# Fitting a minibinder to a DUF4298 protein

The binder covers a mostly helical surface of a DUF4298 domain-containing protein from Peptostreptococcus russellii. Aromatic and leucine side chains form an oily patch there, bordered by acids and arginines. The 88-residue minibinder meets it mainly with its strands.

Target: MKIRNEKYEEQLARVIHMEEICDRVIEALLSKEDVYKNLKILKSQIQELKAYYEGPDWLEDFDADRRELFPKDLKRGILAEDTLYNLLYDVDKVLRIKGK

Starting binder: SNNDENRARAPAHVDIIEDGRPRRRVLIVEFRREDGRFRIKTATLALGDGREVEVPVRVTEDDVFILWDGEEYAVNEENAKRILRILQ

Predicted starting complex, target first:
């Protein structure tokens, strides 16, 4: 069993943070109001989520989850292979295809 | 044996064609140190349905390729650079 340390705590905190951002983006995409406006309010958080998914950190967290290093009850749906890929595709579709 | 010093892992993005559609998947490359240098020991492709498949890897000077379902796919450029650095 891997010993918990600063890397583990950094990874855990990062997953919790990115899950919260993901929830906000999902809520905006499902809103009955102006989805485009709600996504624009989240612009910096969407950029943070993109940087996470496209950079090394998501890959490290994905690998840690596959090795079962996180708590069993952790909310970590963002670590499925294509969850963030599909979410960010949907965001881009709204922001670019609707003429903005 | 000391697993931490003689082992390495490098997860990587790879874009494949799965059922006629582009998909982004994760390749987990595992290394073992042999004769003072890291060698690739396994490369496992994590598919979107939960399956994991060991795949052959071909390494060139600048690129890393996998063979999956009869086709070669390049590992993401930045991830491949890391893999190549580990092999040096």
């Amino acid at each position: 069993m891997k010993i918990r340390n600063e890397k583990y705590e950094e990874q855990l905190a990062r997953v919790i943070h990115m899950e919260e951002i993901c929830d906000r983006v999902i809520e905006a995409l499902l809103s009955k109001e102006d989805v485009y406006k709600n996504l624009k309010i989240l612009k910096s958080q969407i950029q943070e989520l993109k940087a996470y998914y496209e950079g090394p950190d998501w890959l490290e967290d994905f690998d840690a989850d596959r090795r079962e290093l996180f708590p069993k009850d952790l909310k970590r749906g963002i670590l499925a292979e294509d969850t963030l890929y599909n979410l960010l595709y949907d965001v881009d579709k709204v922001l670019r295809i609707k003429g903005k | 044996s000391n697993n931490d010093e003689n082992r390495a892992r490098a997860p990587a993005h790879v874009d494949i064609i799965e059922d006629g559609r582009p998909r982004r998947r994760v390749l987990i490359v595992e290394f073992r140190r042999e004769d003072g240098r890291f060698r690739i020991k396994t490369a496992t492709l994590a598919l979107g349905d939960g399956r994991e498949v060991e795949v052959p890897v071909r390494v060139t000077e600048d690129d890393v390729f996998i063979l999956w379902d009869g086709e070669e796919y390049a590992v993401n450029e930045e991830n491949a650079k890391r893999i190549l650095r580990i092999l040096q």

All structures and binding effects here come from computer prediction, not laboratory measurement. Every mutation is in the binder, and each variant is built on and compared with the best design so far, initially the starting binder.

## 1. H13Y and R24N

If H13Y and R24N are made, does binding suffer?

Result: Yes, predicted binding suffers badly. Binder His13 lies against target Tyr53, Trp58 and Leu59 and hydrogen-bonds to Tyr53's backbone, while binder Arg24 rests on target Tyr53 and Tyr85. The variant cannot be placed reliably, and either mutation could be responsible.

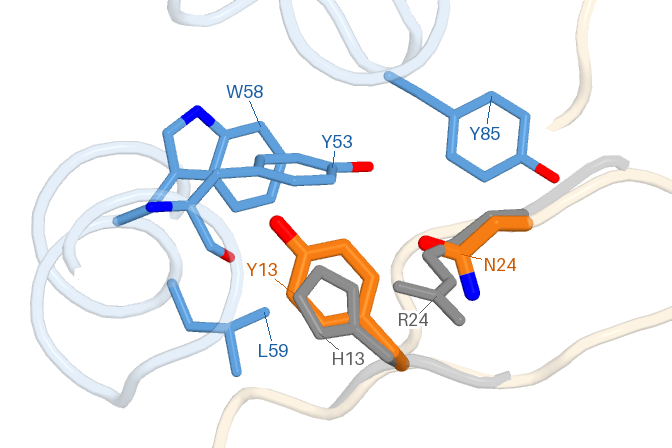
H13Y and R24N, overlaid on the earlier pose near target Tyr53, Trp58, Leu59 and Tyr85, with old side chains gray, new ones orange and target residues blue. The close-ups each come from a single predicted structure, whose polar contacts are dashed; the description keeps to bonds found in a majority of the models.

## 2. H13F, E52N and R82Y

Does the H13F, E52N, R82Y variant bind less or more avidly?

Result: Less avidly, by prediction, and its position is uncertain. Phenylalanine cannot make His13's side-chain hydrogen bond. The other mutations remove charges behind two salt bridges: binder Glu52 to target Arg66, and binder Arg82 to target Glu60. Any of these losses may matter.

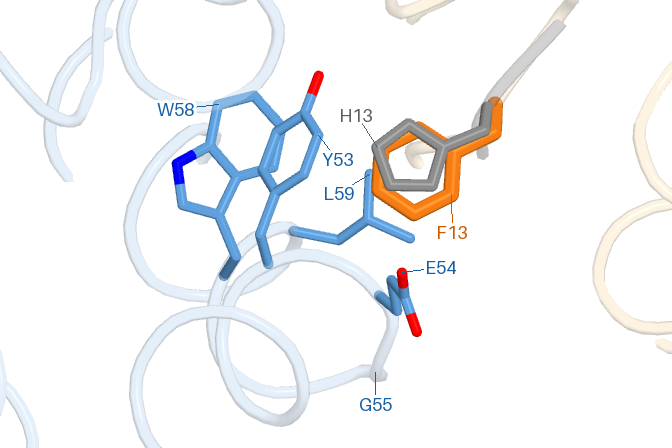
H13F near target Tyr53, Glu54, Gly55, Trp58 and Leu59.

## 3. R9K

Can I order R9K without worrying about losing binding?

Result: No, binding likely drops, and no dependable pose emerges. Binder Arg9, on the first strand, forms a salt bridge with target Asp63 and lies against target Arg67 despite their like charges. Lysine keeps the charge, so arginine's flat, hydrogen-bonding tip may be what helps.

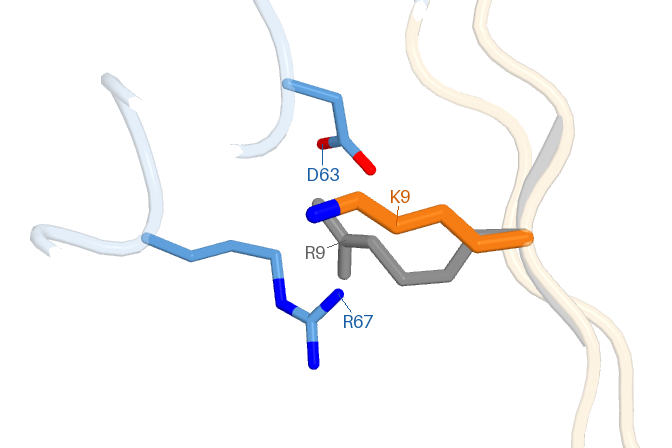
R9K, overlaid on the earlier pose near target Asp63 and Arg67.

## 4. R24L

If R24L is made, does binding suffer?

Result: Yes, predicted binding falls sharply, with no trustworthy placement. Leucine is oily but probably lacks the reach and positive charge that suit Arg24 to the rings of target Tyr53 and Tyr85. The asparagine tried earlier lacks both too.

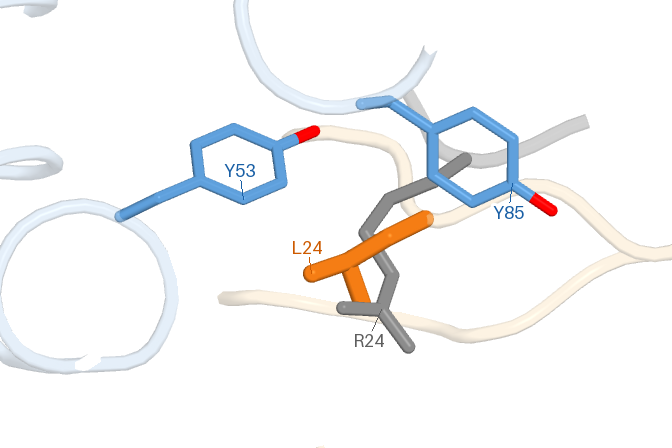
R24L near target Tyr53 and Tyr85.

## 5. E52D

Does the E52D variant bind less or more avidly?

Result: Far more avidly, in the prediction, making it the best design so far. On the fourth strand, Asp52 keeps the salt bridge to target Arg66 with a shorter side chain. Binder Ala46 gains contact with target Glu81, while binder Ile28 leaves target Asp63. The fit may shift favorably, though these contacts hardly explain so large a gain.

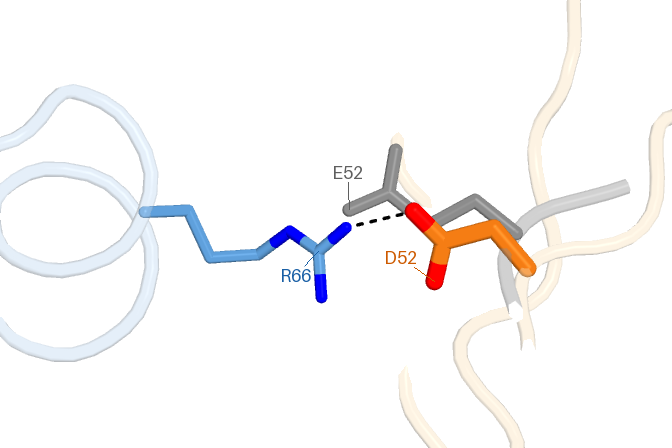
E52D near target Arg66.

## 6. R9Y, H13I and D52Q

Can I safely order R9Y, H13I and D52Q together?

Result: No, binding is expected to drop steeply, and the pose is unresolved. The variant gives up the charges that pair with target Asp63 and Arg66, along with the histidine ring on the oily patch. Their separate costs are unknown.

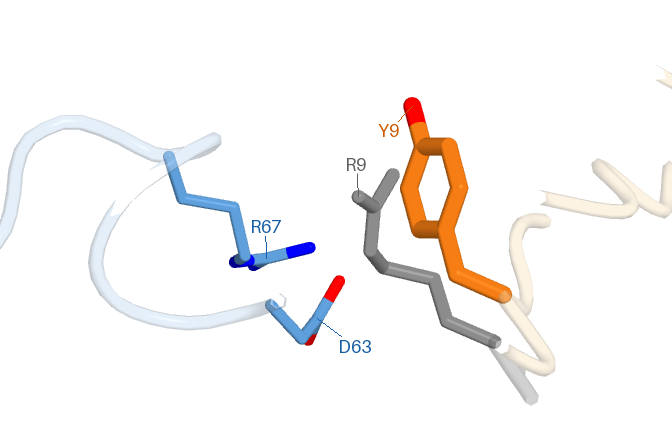
R9Y near target Asp63 and Arg67.

## 7. G48S, V53I and D69N

If G48S, V53I and D69N are made, does binding suffer?

Result: Yes, modelled binding weakens. Binder loop residue Gly48 grazes target Glu81, whereas Ser48 makes no lasting contact; binder positions 53 and 69 make none before or after. Glu81 gains binder Arg25 and Val26 as partners but loses Ala46, and binder Ile28 loses target Arg66. This reshuffling offers no clear explanation.

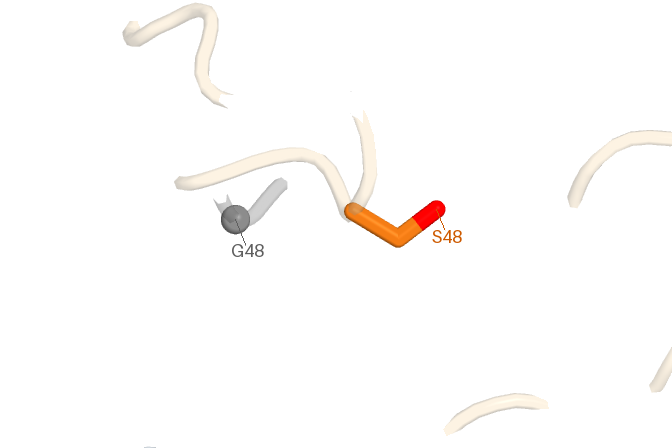
G48S, with the old binder overlaid on the new pose and no target residue close enough to draw.

## 8. R9H

Does the R9H variant bind less or more avidly?

Result: Far less avidly, according to the model. His9 touches target Asp63 and Arg67, but a hydrogen bond replaces the salt bridge to Asp63, and binder Ala46 loses target Glu81. Giving up the charge pair may be costly in this particular design.

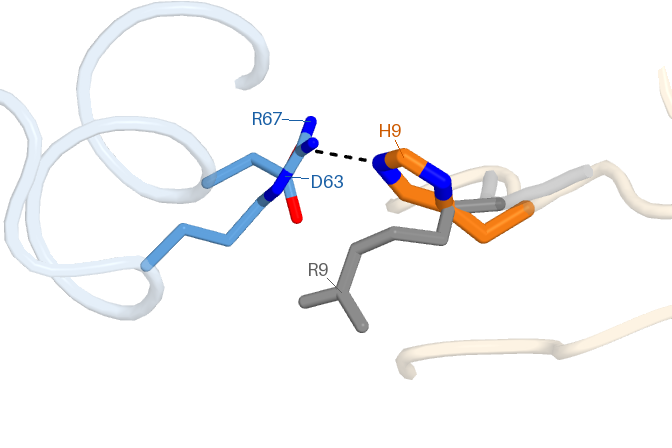
R9H near target Asp63 and Arg67.

## 9. D52I and R82M

Can I order D52I and R82M without risking binding?

Result: No, a large drop is predicted. Ile52 touches target Arg66 but cannot pair with its charge. New contacts, binder Thr44 hydrogen-bonding to Arg66 and binder Ile28 touching target Asp63, do not compensate. Binder position 82 has no stable target contact in either design, so the lost salt bridge is the likelier cause.

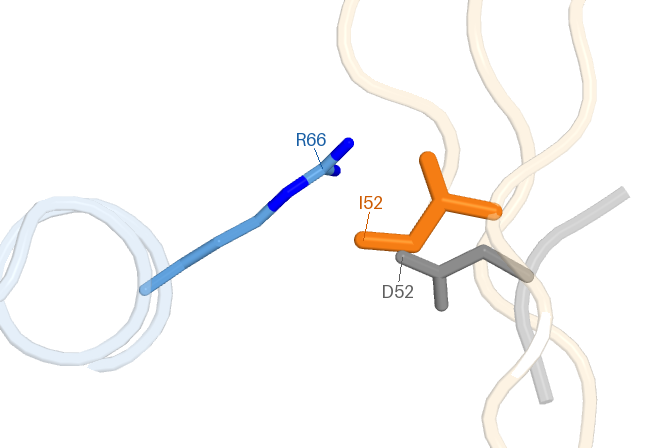
D52I near target Arg66.

## 10. R9F and R25H

If R9F and R25H are made, does binding suffer?

Result: Yes, computed binding suffers heavily, and the binder has no convincing placement. Both arginines pair with target acids, Arg9 with Asp63 and Arg25 with Asp82. Neither phenylalanine nor mostly neutral histidine is likely to preserve those bridges.

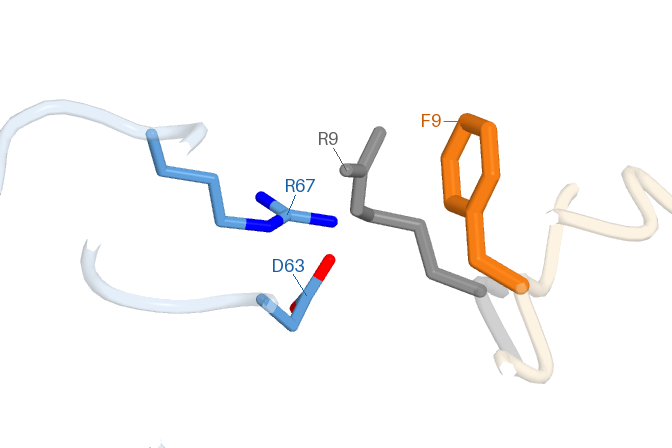
R9F near target Asp63 and Arg67.

## 11. I17F, V26I and G48S

Does the I17F, V26I, G48S variant bind less or more avidly?

Result: Much less avidly, by prediction, with its pose in doubt. Binder Ile17 and Gly48 have little or no target contact, but Val26 nestles against target Trp58, Leu59 and Phe62. Isoleucine might crowd that spot, although the other mutations could also hurt.

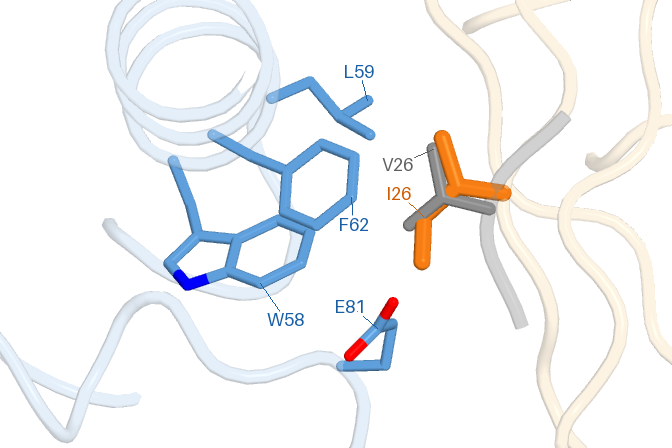
V26I near target Trp58, Leu59, Phe62 and Glu81.

## 12. R25Y

Can I order R25Y and keep binding intact?

Result: No, binding likely drops a great deal. Arg25, on the second strand, forms a salt bridge with target Asp82, while Tyr25 finds no steady partner. This lone mutation suggests that the acidic edge needs a positive charge opposite it.

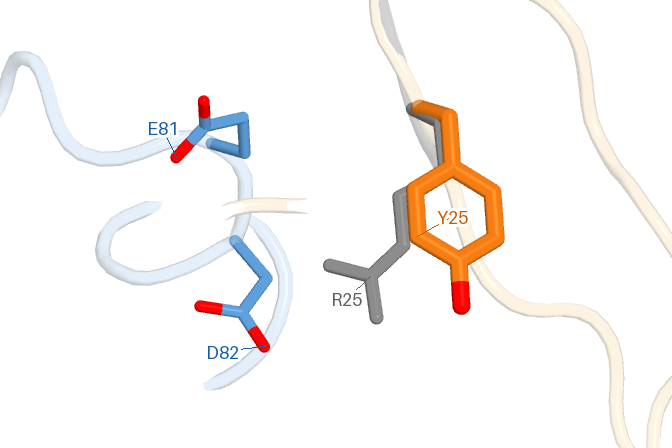
R25Y near target Glu81 and Asp82.

## 13. P11Y

If P11Y is made, does binding suffer?

Result: Yes, predicted binding declines. Tyr11 keeps proline's contacts with target Leu59 and Asp63, reaches Phe62 and hydrogen-bonds to Asp63. However, binder Arg9, Val26 and Ile28 lose their packing against target Arg67, Leu59 and Arg66, respectively. The bulky ring may gain its contacts at their expense.

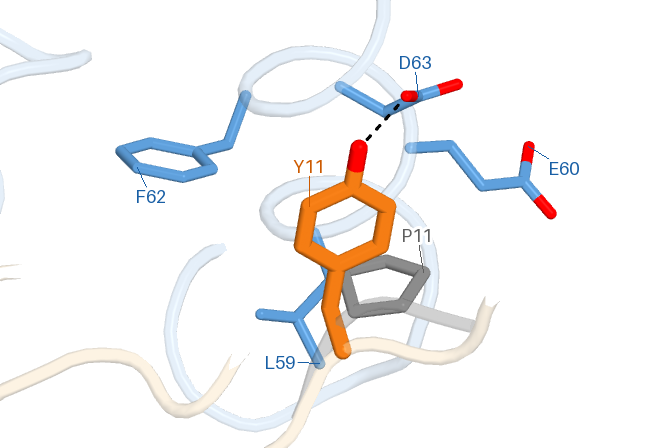
P11Y near target Leu59, Glu60, Phe62 and Asp63.

## 14. P11A and A46I

Does the P11A, A46I variant bind less or more avidly?

Result: More avidly, in the model, so it becomes the best design so far. Ala11 keeps target Leu59 but releases Asp63. On the third strand, Ile46 touches target Phe62 and Arg66 as well as alanine's partner, Glu81. Binder Val26 gains a backbone hydrogen bond to Glu81, binder Arg9 and Ile28 settle against Asp63, and Ile28 leaves Arg66. Isoleucine plausibly fills spare room, but neither mutation is tested alone.

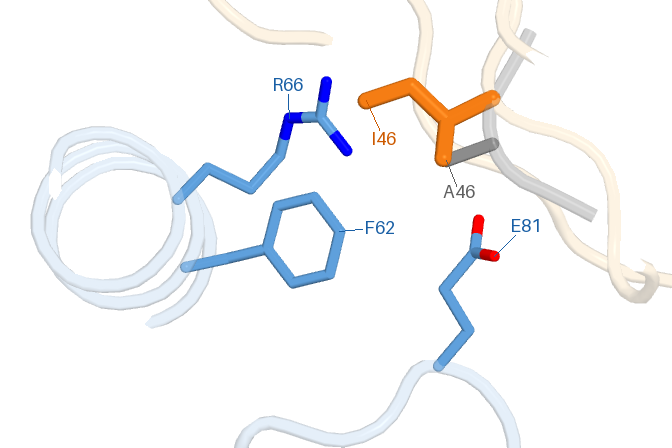
A46I near target Phe62, Arg66 and Glu81.

## 15. I46K

Can I order I46K without worrying about binding?

Result: No, a severe loss is predicted, with no credible pose. Although lysine could in principle pair with target Glu81, it probably puts an unwelcome charge beside target Phe62 and Arg66, where isoleucine offers an oily surface.

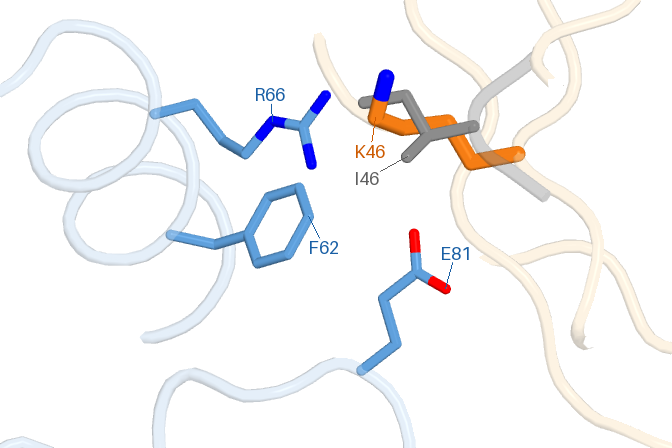
I46K near target Phe62, Arg66 and Glu81.

## 16. R9H, R32E and D52E

If R9H, R32E and D52E are made, does binding suffer?

Result: No, predicted binding improves, and this becomes the best design so far. His9 trades the salt bridge with target Asp63 for a hydrogen bond and still touches target Arg67, with less like-charge repulsion expected. Glu52 keeps the bridge to target Arg66, and binder Ile28 moves from Asp63 to Arg66. Binder position 32 has no steady target contact before or after.

Earlier, R9H alone is predicted to hurt, and Asp52 outperforms Glu52. The surrounding mutations probably matter, and the contacts do not single out a cause.

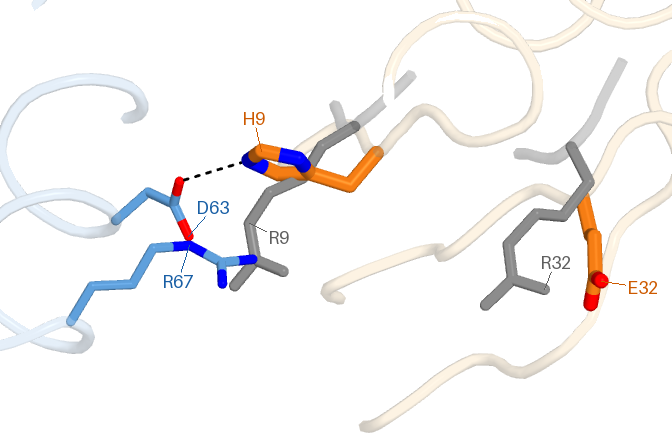
R9H and R32E, with target Asp63 and Arg67 drawn.

## What the predictions favor

Variant 16 is the best overall, with a confidently modelled interface and far better predicted binding than the start. It carries R9H, P11A, R32E and A46I.

Final binder: SNNDENRAHAAAHVDIIEDGRPRRRVLIVEFEREDGRFRIKTATLILGDGREVEVPVRVTEDDVFILWDGEEYAVNEENAKRILRILQ

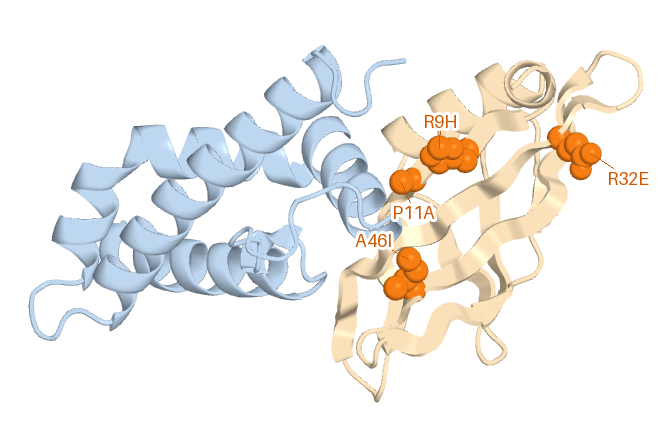
The final complex, with the target pale blue, the binder pale orange and side chains that differ from the start as orange spheres.

The predictions favor covering the target's Tyr53, Trp58, Leu59 and Phe62 with the binder's His13, a small residue at 11, and oily Val26 and Ile46. Support for His13, Val26 and the pairing of Ala11 with Ile46 comes from combined mutations, so their individual roles are less certain.

Around that patch, they favor binder Arg24 on target Tyr53 and Tyr85, binder Arg25 opposite target Asp82, and an acid at binder position 52 opposite target Arg66, which binder Ile28 also touches. Binder position 9 suits a partner for target Asp63: arginine, or histidine in the final combination.

They argue against bulk at 11, lysine at 9 or 46, and removing the charges at 24, 25 or 52.